Side-chain changes in an antibody Fv modelled against a winged helix-turn-helix regulator

The starting design was an antibody Fv set against a winged helix-turn-helix transcriptional regulator from Eubacteriales. All structures were computed, and every statement about binding is a prediction from those models, not a measurement.

Target: MTQKNDFYDENAELLKALSNPTRLKIICLLSENKCNVVSIETSLGIKQSNISRQLFVLKSAGIVKGEREGNEIFYEIINEKVIRLVNCLEN

Starting design: VH: QVQLVQSGAEVKKPGASVKVSCKASGYTSTIFLIHWVRQAPGQRLEWMGWIWMLEGGARYSQKFQDRVTITRDTSTTTAYMELSSLRSEDTAVYYCALLSFRRGLGGRSIWGQGTMVTVSS VL: DIVMTQSPDSLAVSLGERATINCKSSQSLLSSTFNKNDLAWYQQKPGQPPNLLIYWASTRASGVPDRFSGSGSGTDFTLTISSLQAEDVAVYYCHQYYSPSWTFGGGTKVEIK

The two are predicted to dock like this:
């Protein structure tokens, strides 16, 4: 079934985007609150250049988006399934 | 059952600092934020900041960022809020809270019992 | 910061009658991602921390009686107590968590008439 194959292909790509310790930490943090790149860097102790690269991967996979609030760009999760996956990993 | 237990009431003089502790118990993970919120007598609640318990990074409200430091100790699962250069208007009840609305486990709202900080000469 | 304005400041309602509390935000709280409003309501009794009643503007928290309901969208929100009970005497606060910088309403004191 094409619908069955789409399910596996889509979820495999989603899981690929999550299969990185830094991206998992970013997702856990963003599951609780919107953050700009500086806040993610200070919260996780990871260089801003690396954070921007990881956010690009997550954005390209349709997991996060950046949204302007005033002079800053804040990132948030836009895939509710990813939030549920993080909750499962916590338990 | 998750529970937040705060340190006891404090009386301070202007110019001093105060450090309030918030011990989280009954929780098996550090994948959560602890928020700090204060309430002056008869006034609205005022958000001060949060700390990511897993990694220890903190974010502060613009009003308090020059005077507040939020830290944690992973071995005791305890958050700390330190407010420096105290003034009489800092007299308030200080709460820690675990507030999570966006994660799909339903809304969580767990508050410490509050710590009264009185600043007087 | 998003300004949260509650009305009225105080409200006296007879037992069993409807209490209505309003909250306005200075900008929309509608999350396009979740298609839900990032607004919570709390009940606070003297000497106690706030107690969550409603989140996402209209979702009752676990254990909250059915007489509490939330409604509204965008910038205008309402907490309704359909049949006021003696234990509902408290101050009620709205709270926006749309912005990374959280703000609360000024509170509405609910009393028995």
């Amino acid at each position: 079934m094409t619908q069955k194959n789409d399910f596996y292909d889509e979820n495999a790509e989603l899981l690929k985007a999550l299969s990185n310790p830094t991206r998992l930490k970013i997702i856990c943090l963003l599951s609780e609150n919107k953050c700009n790149v500086v806040s993610i860097e200070t919260s996780l102790g990871i260089k801003q250049s690396n954070i921007s690269r990881q956010l690009f991967v997550l954005k390209s996979a349709g997991i996060v988006k950046g949204e302007r609030e005033g002079n800053e760009i804040f990132y948030e999760i836009i895939n509710e399934k990813v939030i549920r996956l993080v909750n499962c990993l916590e338990n | 059952q998750v529970q937040l237990v705060q340190s006891g009431a404090e009386v301070k003089k202007p110019g001093a600092s105060v450090k309030v502790s918030c011990k989280a118990s009954g929780y098996t993970s550090t994948i959560f934020l602890i928020h700090w919120v204060r309430q002056a007598p008869g006034q609205r609640l005022e958000w001060m900041g949060w700390i990511w318990m897993l990694e220890g990074g903190a974010r502060y409200s613009q009003k308090f960022q020059d005077r507040v430091t939020i830290t944690r100790d992973t071995s005791t699962t305890t958050a700390y809020m330190e407010l420096s250069s105290l003034r009489s208007e800092d007299t308030a009840v200080y709460y820690c809270a675990l507030l999570s609305f966006r994660r799909g486990l339903g809304g969580r709202s767990i508050w410490g019992q509050g710590t009264m900080v009185t600043v007087s000469s | 910061d998003i300004v949260m304005t509650q009305s009225p400041d105080s409200l006296a309602v007879s037992l069993g009658e409807r209490a209505t509390i309003n909250c306005k935000s200075s900008q929309s709280l509608l999350s396009s991602t979740f298609n839900k409003n990032d607004l919570a309501w709390y009940q606070q009794k003297p000497g106690q921390p706030p107690n969550l009643l409603i989140y996402w503007a209209s979702t009752r928290a676990s254990g909250v009686p059915d007489r509490f309901s939330g409604s509204g969208s965008g910038t205008d929100f309402t907490l309704t107590i359909s049949s006021l009970q003696a234990e509902d005497v408290a101050v009620y606060y709205c709270h926006q968590y749309y912005s990374p910088s959280w703000t609360f309403g000024g509170g509405t004191k609910v009393e028995i008439k």

Numbering runs sequentially along each chain; H: and L: mark the heavy and light chains, and unprefixed residues belong to the target. CDR-H1 and CDR-H2 lay against the helix carrying Lys25, Cys28 and Glu32, with CDR-H2 also reaching Ser39 and Ser43. In CDR-H3, H:Arg103 formed salt bridges with Glu32 and Glu90. The light chain met the Lys34 loop, the strand residues Lys65 and Phe74, and Ile78. Each step was made on the working design, the best so far, and only predicted improvements were kept.

Step 1. H:W52I/H:G57M/H:R102Q replaced a tryptophan packed on Cys28 and Leu29, a glycine hydrogen-bonded backbone to backbone with Ser43, and an arginine beside the like-charged Lys34. Engineered into the working design, these changes greatly loosened predicted binding. No reliable pose emerged; lost aromatic packing or crowding near Ser43 may have outweighed any relief of repulsion.

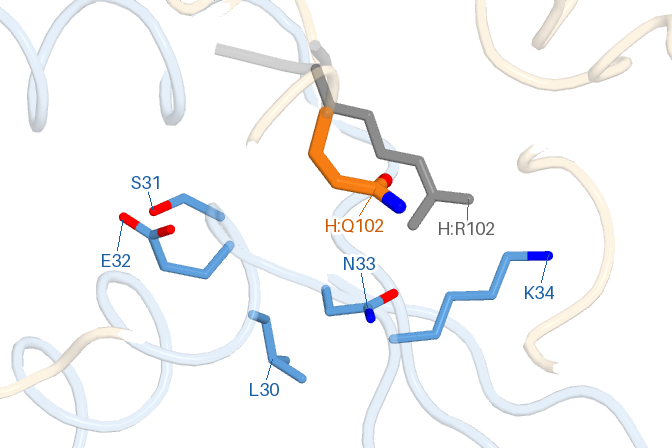
H:R102Q near Glu32, Asn33 and Lys34, with the old side chain gray, the new one orange and target residues blue. In every panel, a dashed line is a polar contact in that particular model; the description keeps to bonds found in a majority of the models.

Step 2. L:F34Y added a hydroxyl to a CDR-L1 ring that grazed Ile77, Glu80 and Ile83. The variant looked like neither a better nor a worse binder in the model. The tyrosine hydrogen-bonded to the Ile77 backbone and packed on Ile78 and Glu80, but lost heavy-chain packing on Cys35 and Ile83 may have offset this.

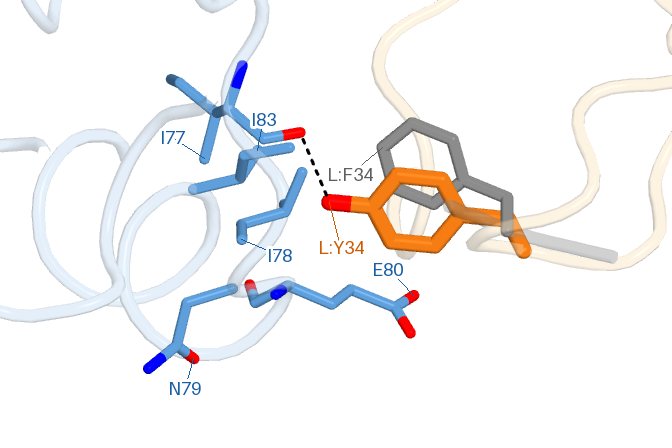
L:F34Y beside Ile77, Ile78 and Glu80.

Step 3. H:W50Q/L:P100M changed a CDR-H2 tryptophan resting on Leu29 and Cys35 and a CDR-L3 proline resting on Phe74. The pair improved predicted binding and was kept. The glutamine only brushed Asn33, while the methionine spanned Cys35, Ser39 and Phe74. H:Arg102 left Lys34 for salt bridges with Glu32 and Glu90. Better charge pairing and the flexible methionine's reach probably outweighed a lost backbone bond to Ser43.

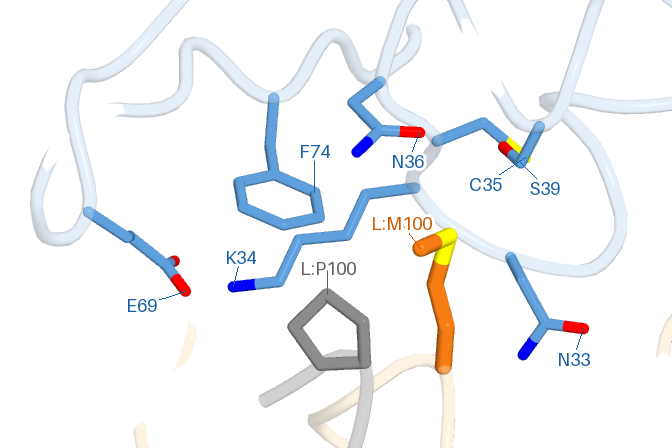
L:P100M among Cys35, Ser39 and Phe74.

Step 4. H:S100R/L:Y97F altered a CDR-H3 serine hydrogen-bonded to Glu32 and a CDR-L3 tyrosine at the edge of Asn33. Introduced together, the changes preserved predicted binding. The arginine bridged Glu32 and Glu90, and the phenylalanine held no steady contact. With H:Arg102 already pairing with both glutamates, another positive charge was perhaps redundant.

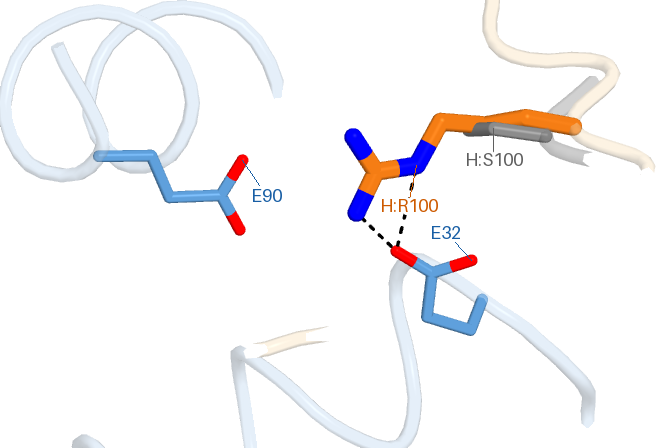
H:S100R with Glu32 and Glu90.

Step 5. H:L99I shifted the branch point of a CDR-H3 leucine that scarcely reached Glu32. The variant was predicted to bind about as well as the working design. Isoleucine remained equally peripheral, which likely explains the tolerance.

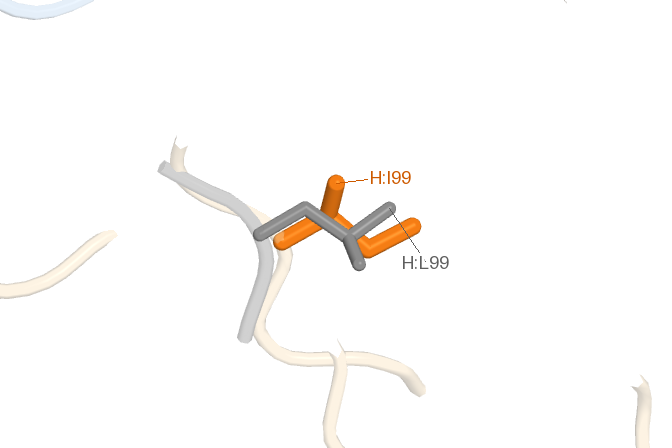
H:L99I, with no target residue close enough to draw.

Step 6. H:R59E/L:W102D put acids in place of a CDR-H2 arginine packed on Ser39 and a CDR-L3 tryptophan skimming Asn33. The pair sharply weakened predicted binding, and the model could not place the Fv reliably. Added negative charge may have suited this glutamate-bearing surface poorly, or losing the large ring may have unsettled the binder's loops.

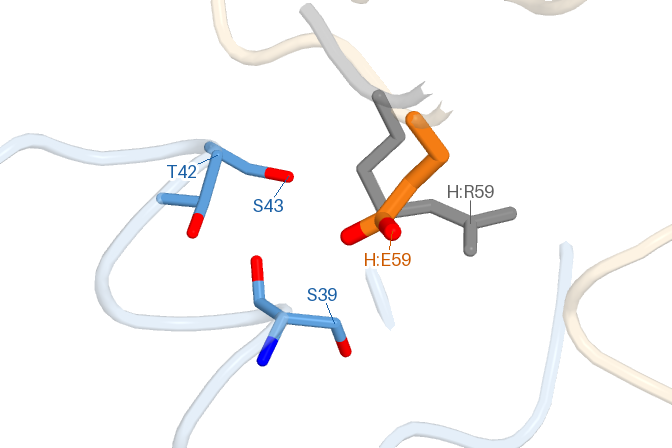
H:R59E, laid onto the earlier design's pose, near Ser39, Thr42 and Ser43.

Step 7. H:S100N/L:S31K enlarged two serines, the first bonded to Glu32 and the second, in CDR-L1, just within reach of Glu76. Built into the working design, they loosened predicted binding considerably. The pose became uncertain, so the cause was unclear; the lysine could have met repulsion from Lys34.

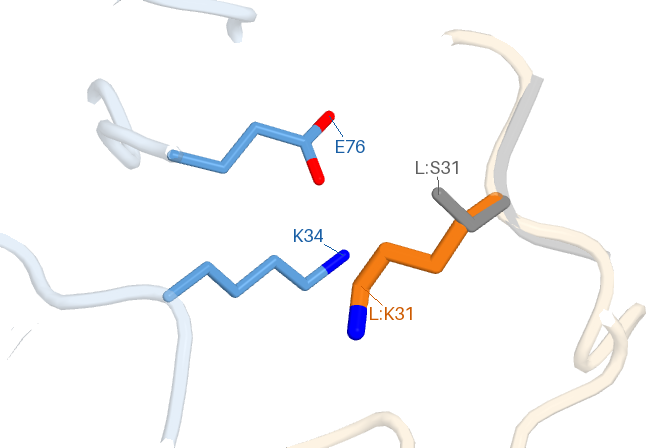
L:S31K, laid onto the earlier design's pose, near Lys34 and Glu76.

Step 8. L:T33S/L:Y98R/L:W102Y changed a threonine bonded to Lys65 and Glu76 and packed on Ile78, a tyrosine bonded to and packed on Lys34, and the tryptophan near Asn33. The variant looked like a better binder in the model and became the working design. The serine kept only the Ile78 packing, the arginine formed a salt bridge with Glu76 despite lying near Lys34, and the new tyrosine hydrogen-bonded to Asn33. These new polar pairings plausibly helped, though no change was tested alone.

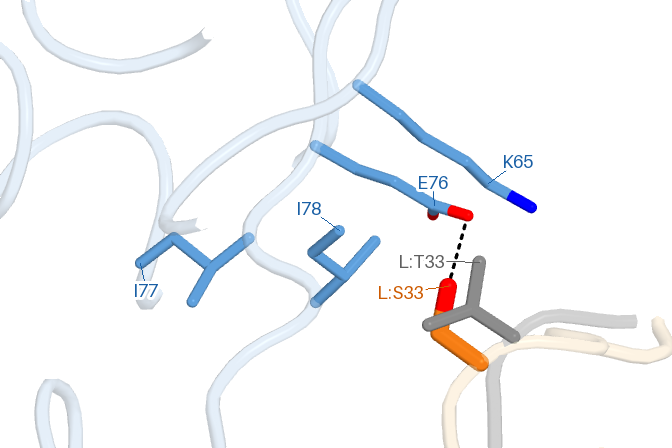
L:T33S near Lys65, Glu76 and Ile78.

Step 9. L:Y97F, this time alone, removed the hydroxyl from a residue whose backbone now bonded to Asn33. It had no appreciable effect on predicted binding. The phenylalanine made only glancing contact with Asn33, suggesting that neither the hydroxyl nor that bond mattered much.

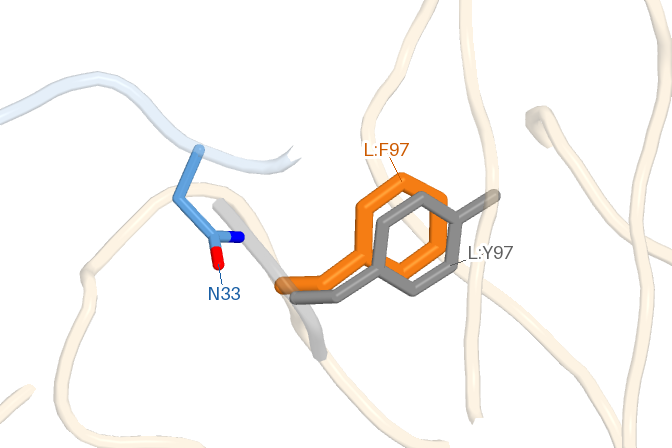
L:Y97F beside Asn33.

Step 10. H:R103Y replaced a CDR-H3 arginine that by now merely packed on Glu80. Engineered into the working design, it tightened predicted binding and was carried forward. The tyrosine and H:Leu105 both packed on Ile83, and the H:Gly104 backbone bonded to Arg84. An aromatic ring probably suited this hydrophobic spot on the last helix better than a charge that had no salt bridge to the target.

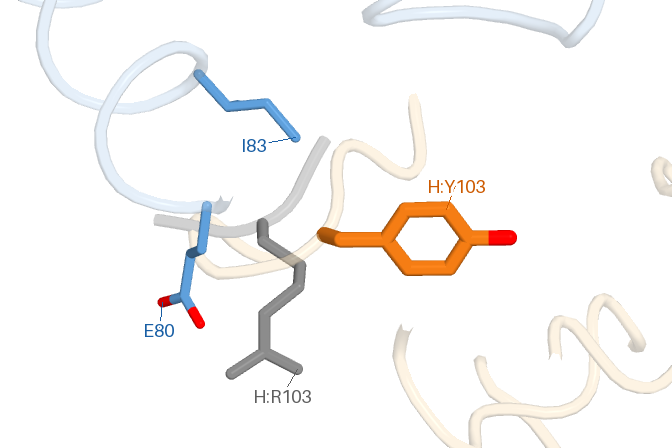
H:R103Y beside Glu80 and Ile83.

Step 11. H:L33F/H:G57L/H:R102D altered a CDR-H1 leucine packed on Glu32, the glycine now skirting Thr42 and Ser43, and the arginine bridging Glu32 and Glu90. The variant looked like a far worse binder in the model, with no dependable pose. Aspartate between two glutamates would be expected to repel, and the two bulkier residues may have added crowding.

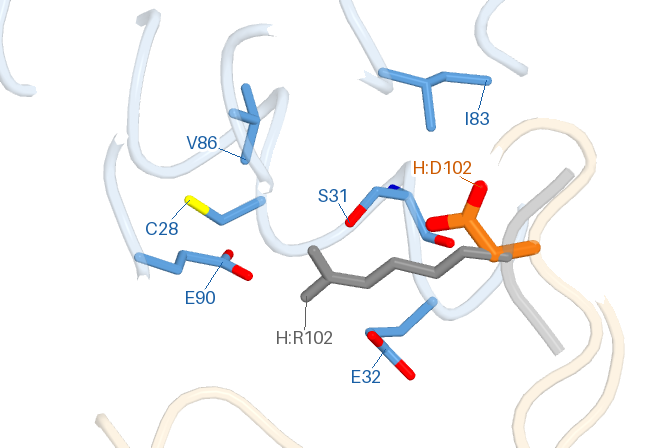
H:R102D near Glu32, Ile83 and Glu90.

Step 12. H:S100N/H:R102Q/H:G104Y changed the serine bonded to Glu32, the bridging arginine, and the glycine bonded to Arg84. The combination weakened predicted binding. The tyrosine kept the backbone bond and packed on Glu80 and Ile83, but the asparagine lost the Glu32 bond, and the glutamine bonded to the Ser31 backbone in place of the salt bridges. Extra packing apparently could not replace the interactions with the glutamates.

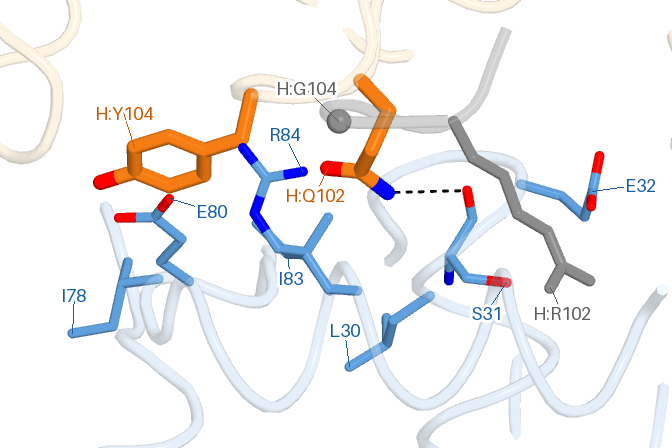
H:R102Q and H:G104Y near Ser31, Glu32, Ile83 and Arg84.

Step 13. H:Y27L/H:A58L replaced a CDR-H1 tyrosine with no steady target contact and a CDR-H2 alanine on the fringe of Thr42. Placed in the working design, they greatly loosened predicted binding and left the pose unresolved. The contacts did not explain this; altered loop shapes were one possibility.

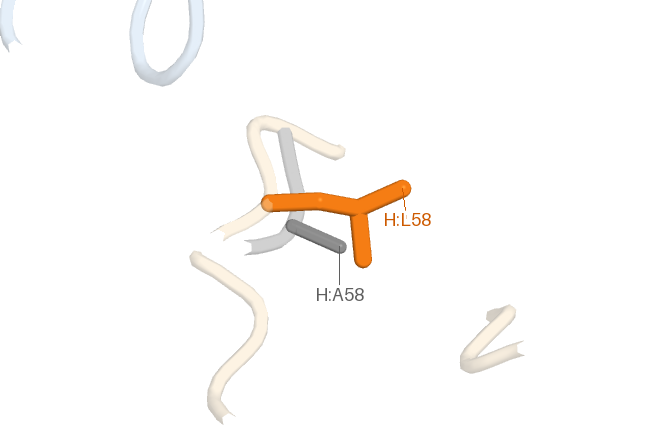
H:A58L, with no target residue near enough to show.

Step 14. L:R98Y/L:M100P restored two starting residues, replacing the arginine paired with Glu76 and the methionine lying on Lys34, Cys35, Ser39 and Phe74. The variant was predicted to be a much poorer binder, and no trustworthy pose was found. Both residues had been accommodated at the start, so the remodelled interface had probably come to depend on one or both of their replacements.

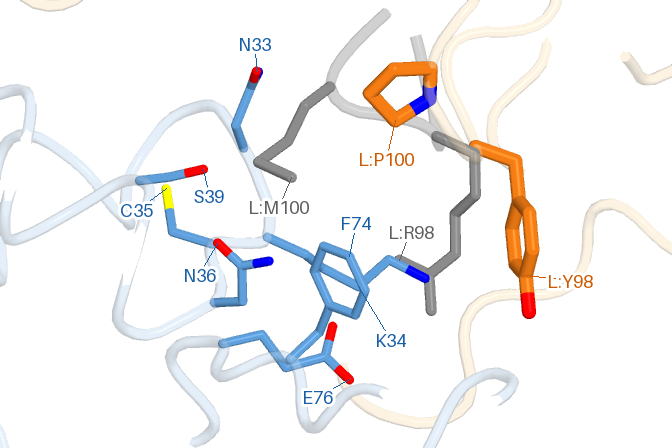
L:M100P and L:R98Y near Lys34, Cys35, Phe74 and Glu76.

Step 15. H:T30L/H:L54A changed a CDR-H1 threonine grazing Glu90 and a CDR-H2 leucine with no lasting target contact. The pair improved predicted binding and was adopted. Neither new residue steadily touched the target, but H:Gln50 bonded to Asn33, H:Trp52 packed on Cys28, and H:Gly57 regained its backbone bond to Ser43. The benefit was presumably indirect, through better seating of CDR-H2.

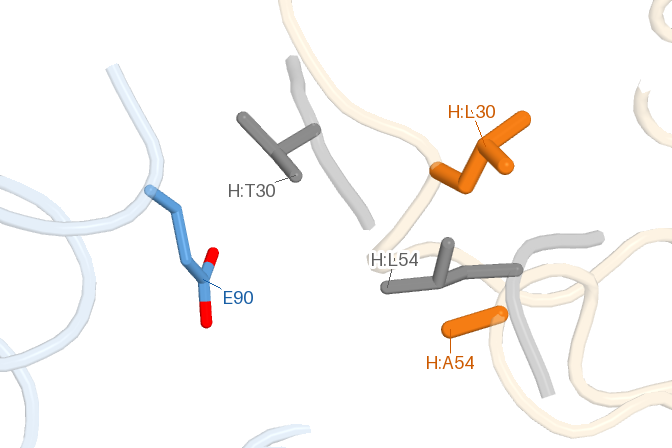
H:T30L and H:L54A, with Glu90 drawn.

Step 16. H:S100G/H:R102A/L:F34Y altered the serine and arginine holding Glu32, along with the phenylalanine packed on Ile77, Ile78 and Glu80. Engineered into the working design, these changes loosened predicted binding severely. The alanine packed only on Ser31, the other two barely met the target, and CDR-L1 lost its bonds to Lys65. Because L:F34Y had been neutral earlier, the CDR-H3 truncations were the likelier cause, even though H:Arg108 now paired with Glu32.

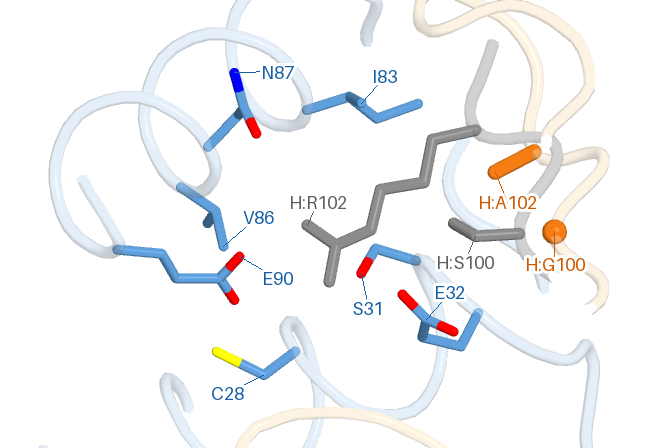
H:R102A and H:S100G near Ser31, Glu32 and Glu90.

Step 17. H:I31V shortened by one carbon a CDR-H1 side chain packed on Cys28 and Glu90. The variant looked like a worse binder in the model. Valine touched the same residues and its neighbors gained bonds to the Glu90 backbone, while H:Gln50 lost its bond to Asn33. The smaller side chain may have filled the space less well.

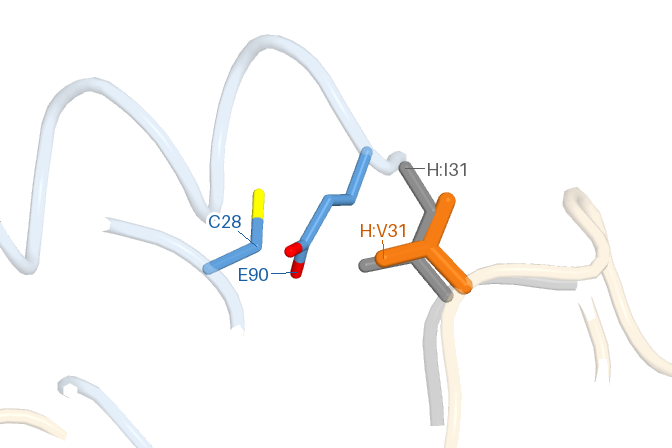
H:I31V with Cys28 and Glu90.

Step 18. H:I31R/H:E55V/L:R98Y replaced that isoleucine, a CDR-H2 glutamate paired with Lys25 and packed on Leu44, and the arginine paired with Glu76. The combination greatly weakened predicted binding. The new arginine bridged Glu32 and Glu90 and bonded to Asn87, and the tyrosine bonded to Glu69, but the valine made little contact. Two separate salt bridges had been traded for more charge at an already occupied site, probably a poor exchange.

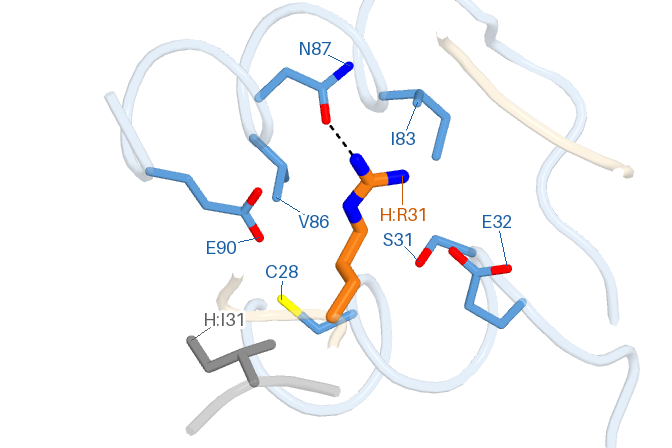
H:I31R near Cys28, Glu32, Asn87 and Glu90.

The best design came from step 15 and combined H:T30L/H:W50Q/H:L54A/H:R103Y with L:T33S/L:Y98R/L:P100M/L:W102Y. It had a confidently modelled interface and was predicted to bind far better than the start.

Final design: VH: QVQLVQSGAEVKKPGASVKVSCKASGYTSLIFLIHWVRQAPGQRLEWMGQIWMAEGGARYSQKFQDRVTITRDTSTTTAYMELSSLRSEDTAVYYCALLSFRYGLGGRSIWGQGTMVTVSS VL: DIVMTQSPDSLAVSLGERATINCKSSQSLLSSSFNKNDLAWYQQKPGQPPNLLIYWASTRASGVPDRFSGSGSGTDFTLTISSLQAEDVAVYYCHQYRSMSYTFGGGTKVEIK

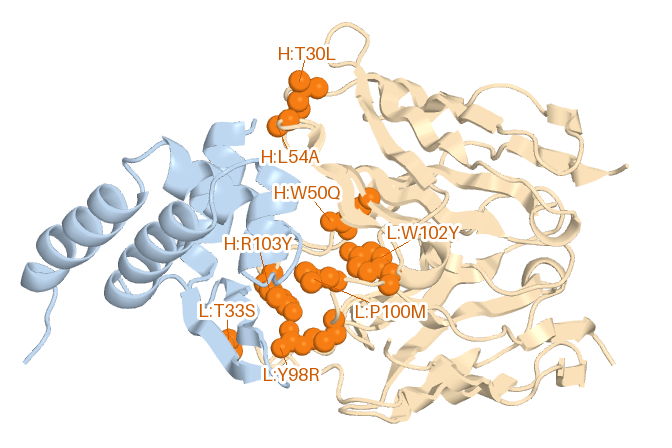
The final complex, with the target pale blue, the binder pale orange and side chains that differ from the start as orange spheres.

The predictions favored complementary charges spread across the site: H:Arg102 between Glu32 and Glu90, H:Glu55 at Lys25, and L:Arg98 at Glu76. Every variant that gave up one of these pairings fared worse, although always with other changes present. Hydrophobic support came from H:Ile31 and H:Trp52 at Cys28, H:Tyr103 and H:Leu105 at Ile83, and L:Met100 across Cys35 and Phe74. Single changes directly supported tyrosine over arginine at H:103 and isoleucine over valine at H:31. Hydrogen bonds from H:Ser100 to Glu32, H:Gln50 and L:Tyr102 to Asn33, and the CDR-L1 serines to Lys65 completed the interface. The models gave no reason to add more arginines at the glutamate pair, and they disfavored combinations that put an acid there or added bulk at H:57 or H:58.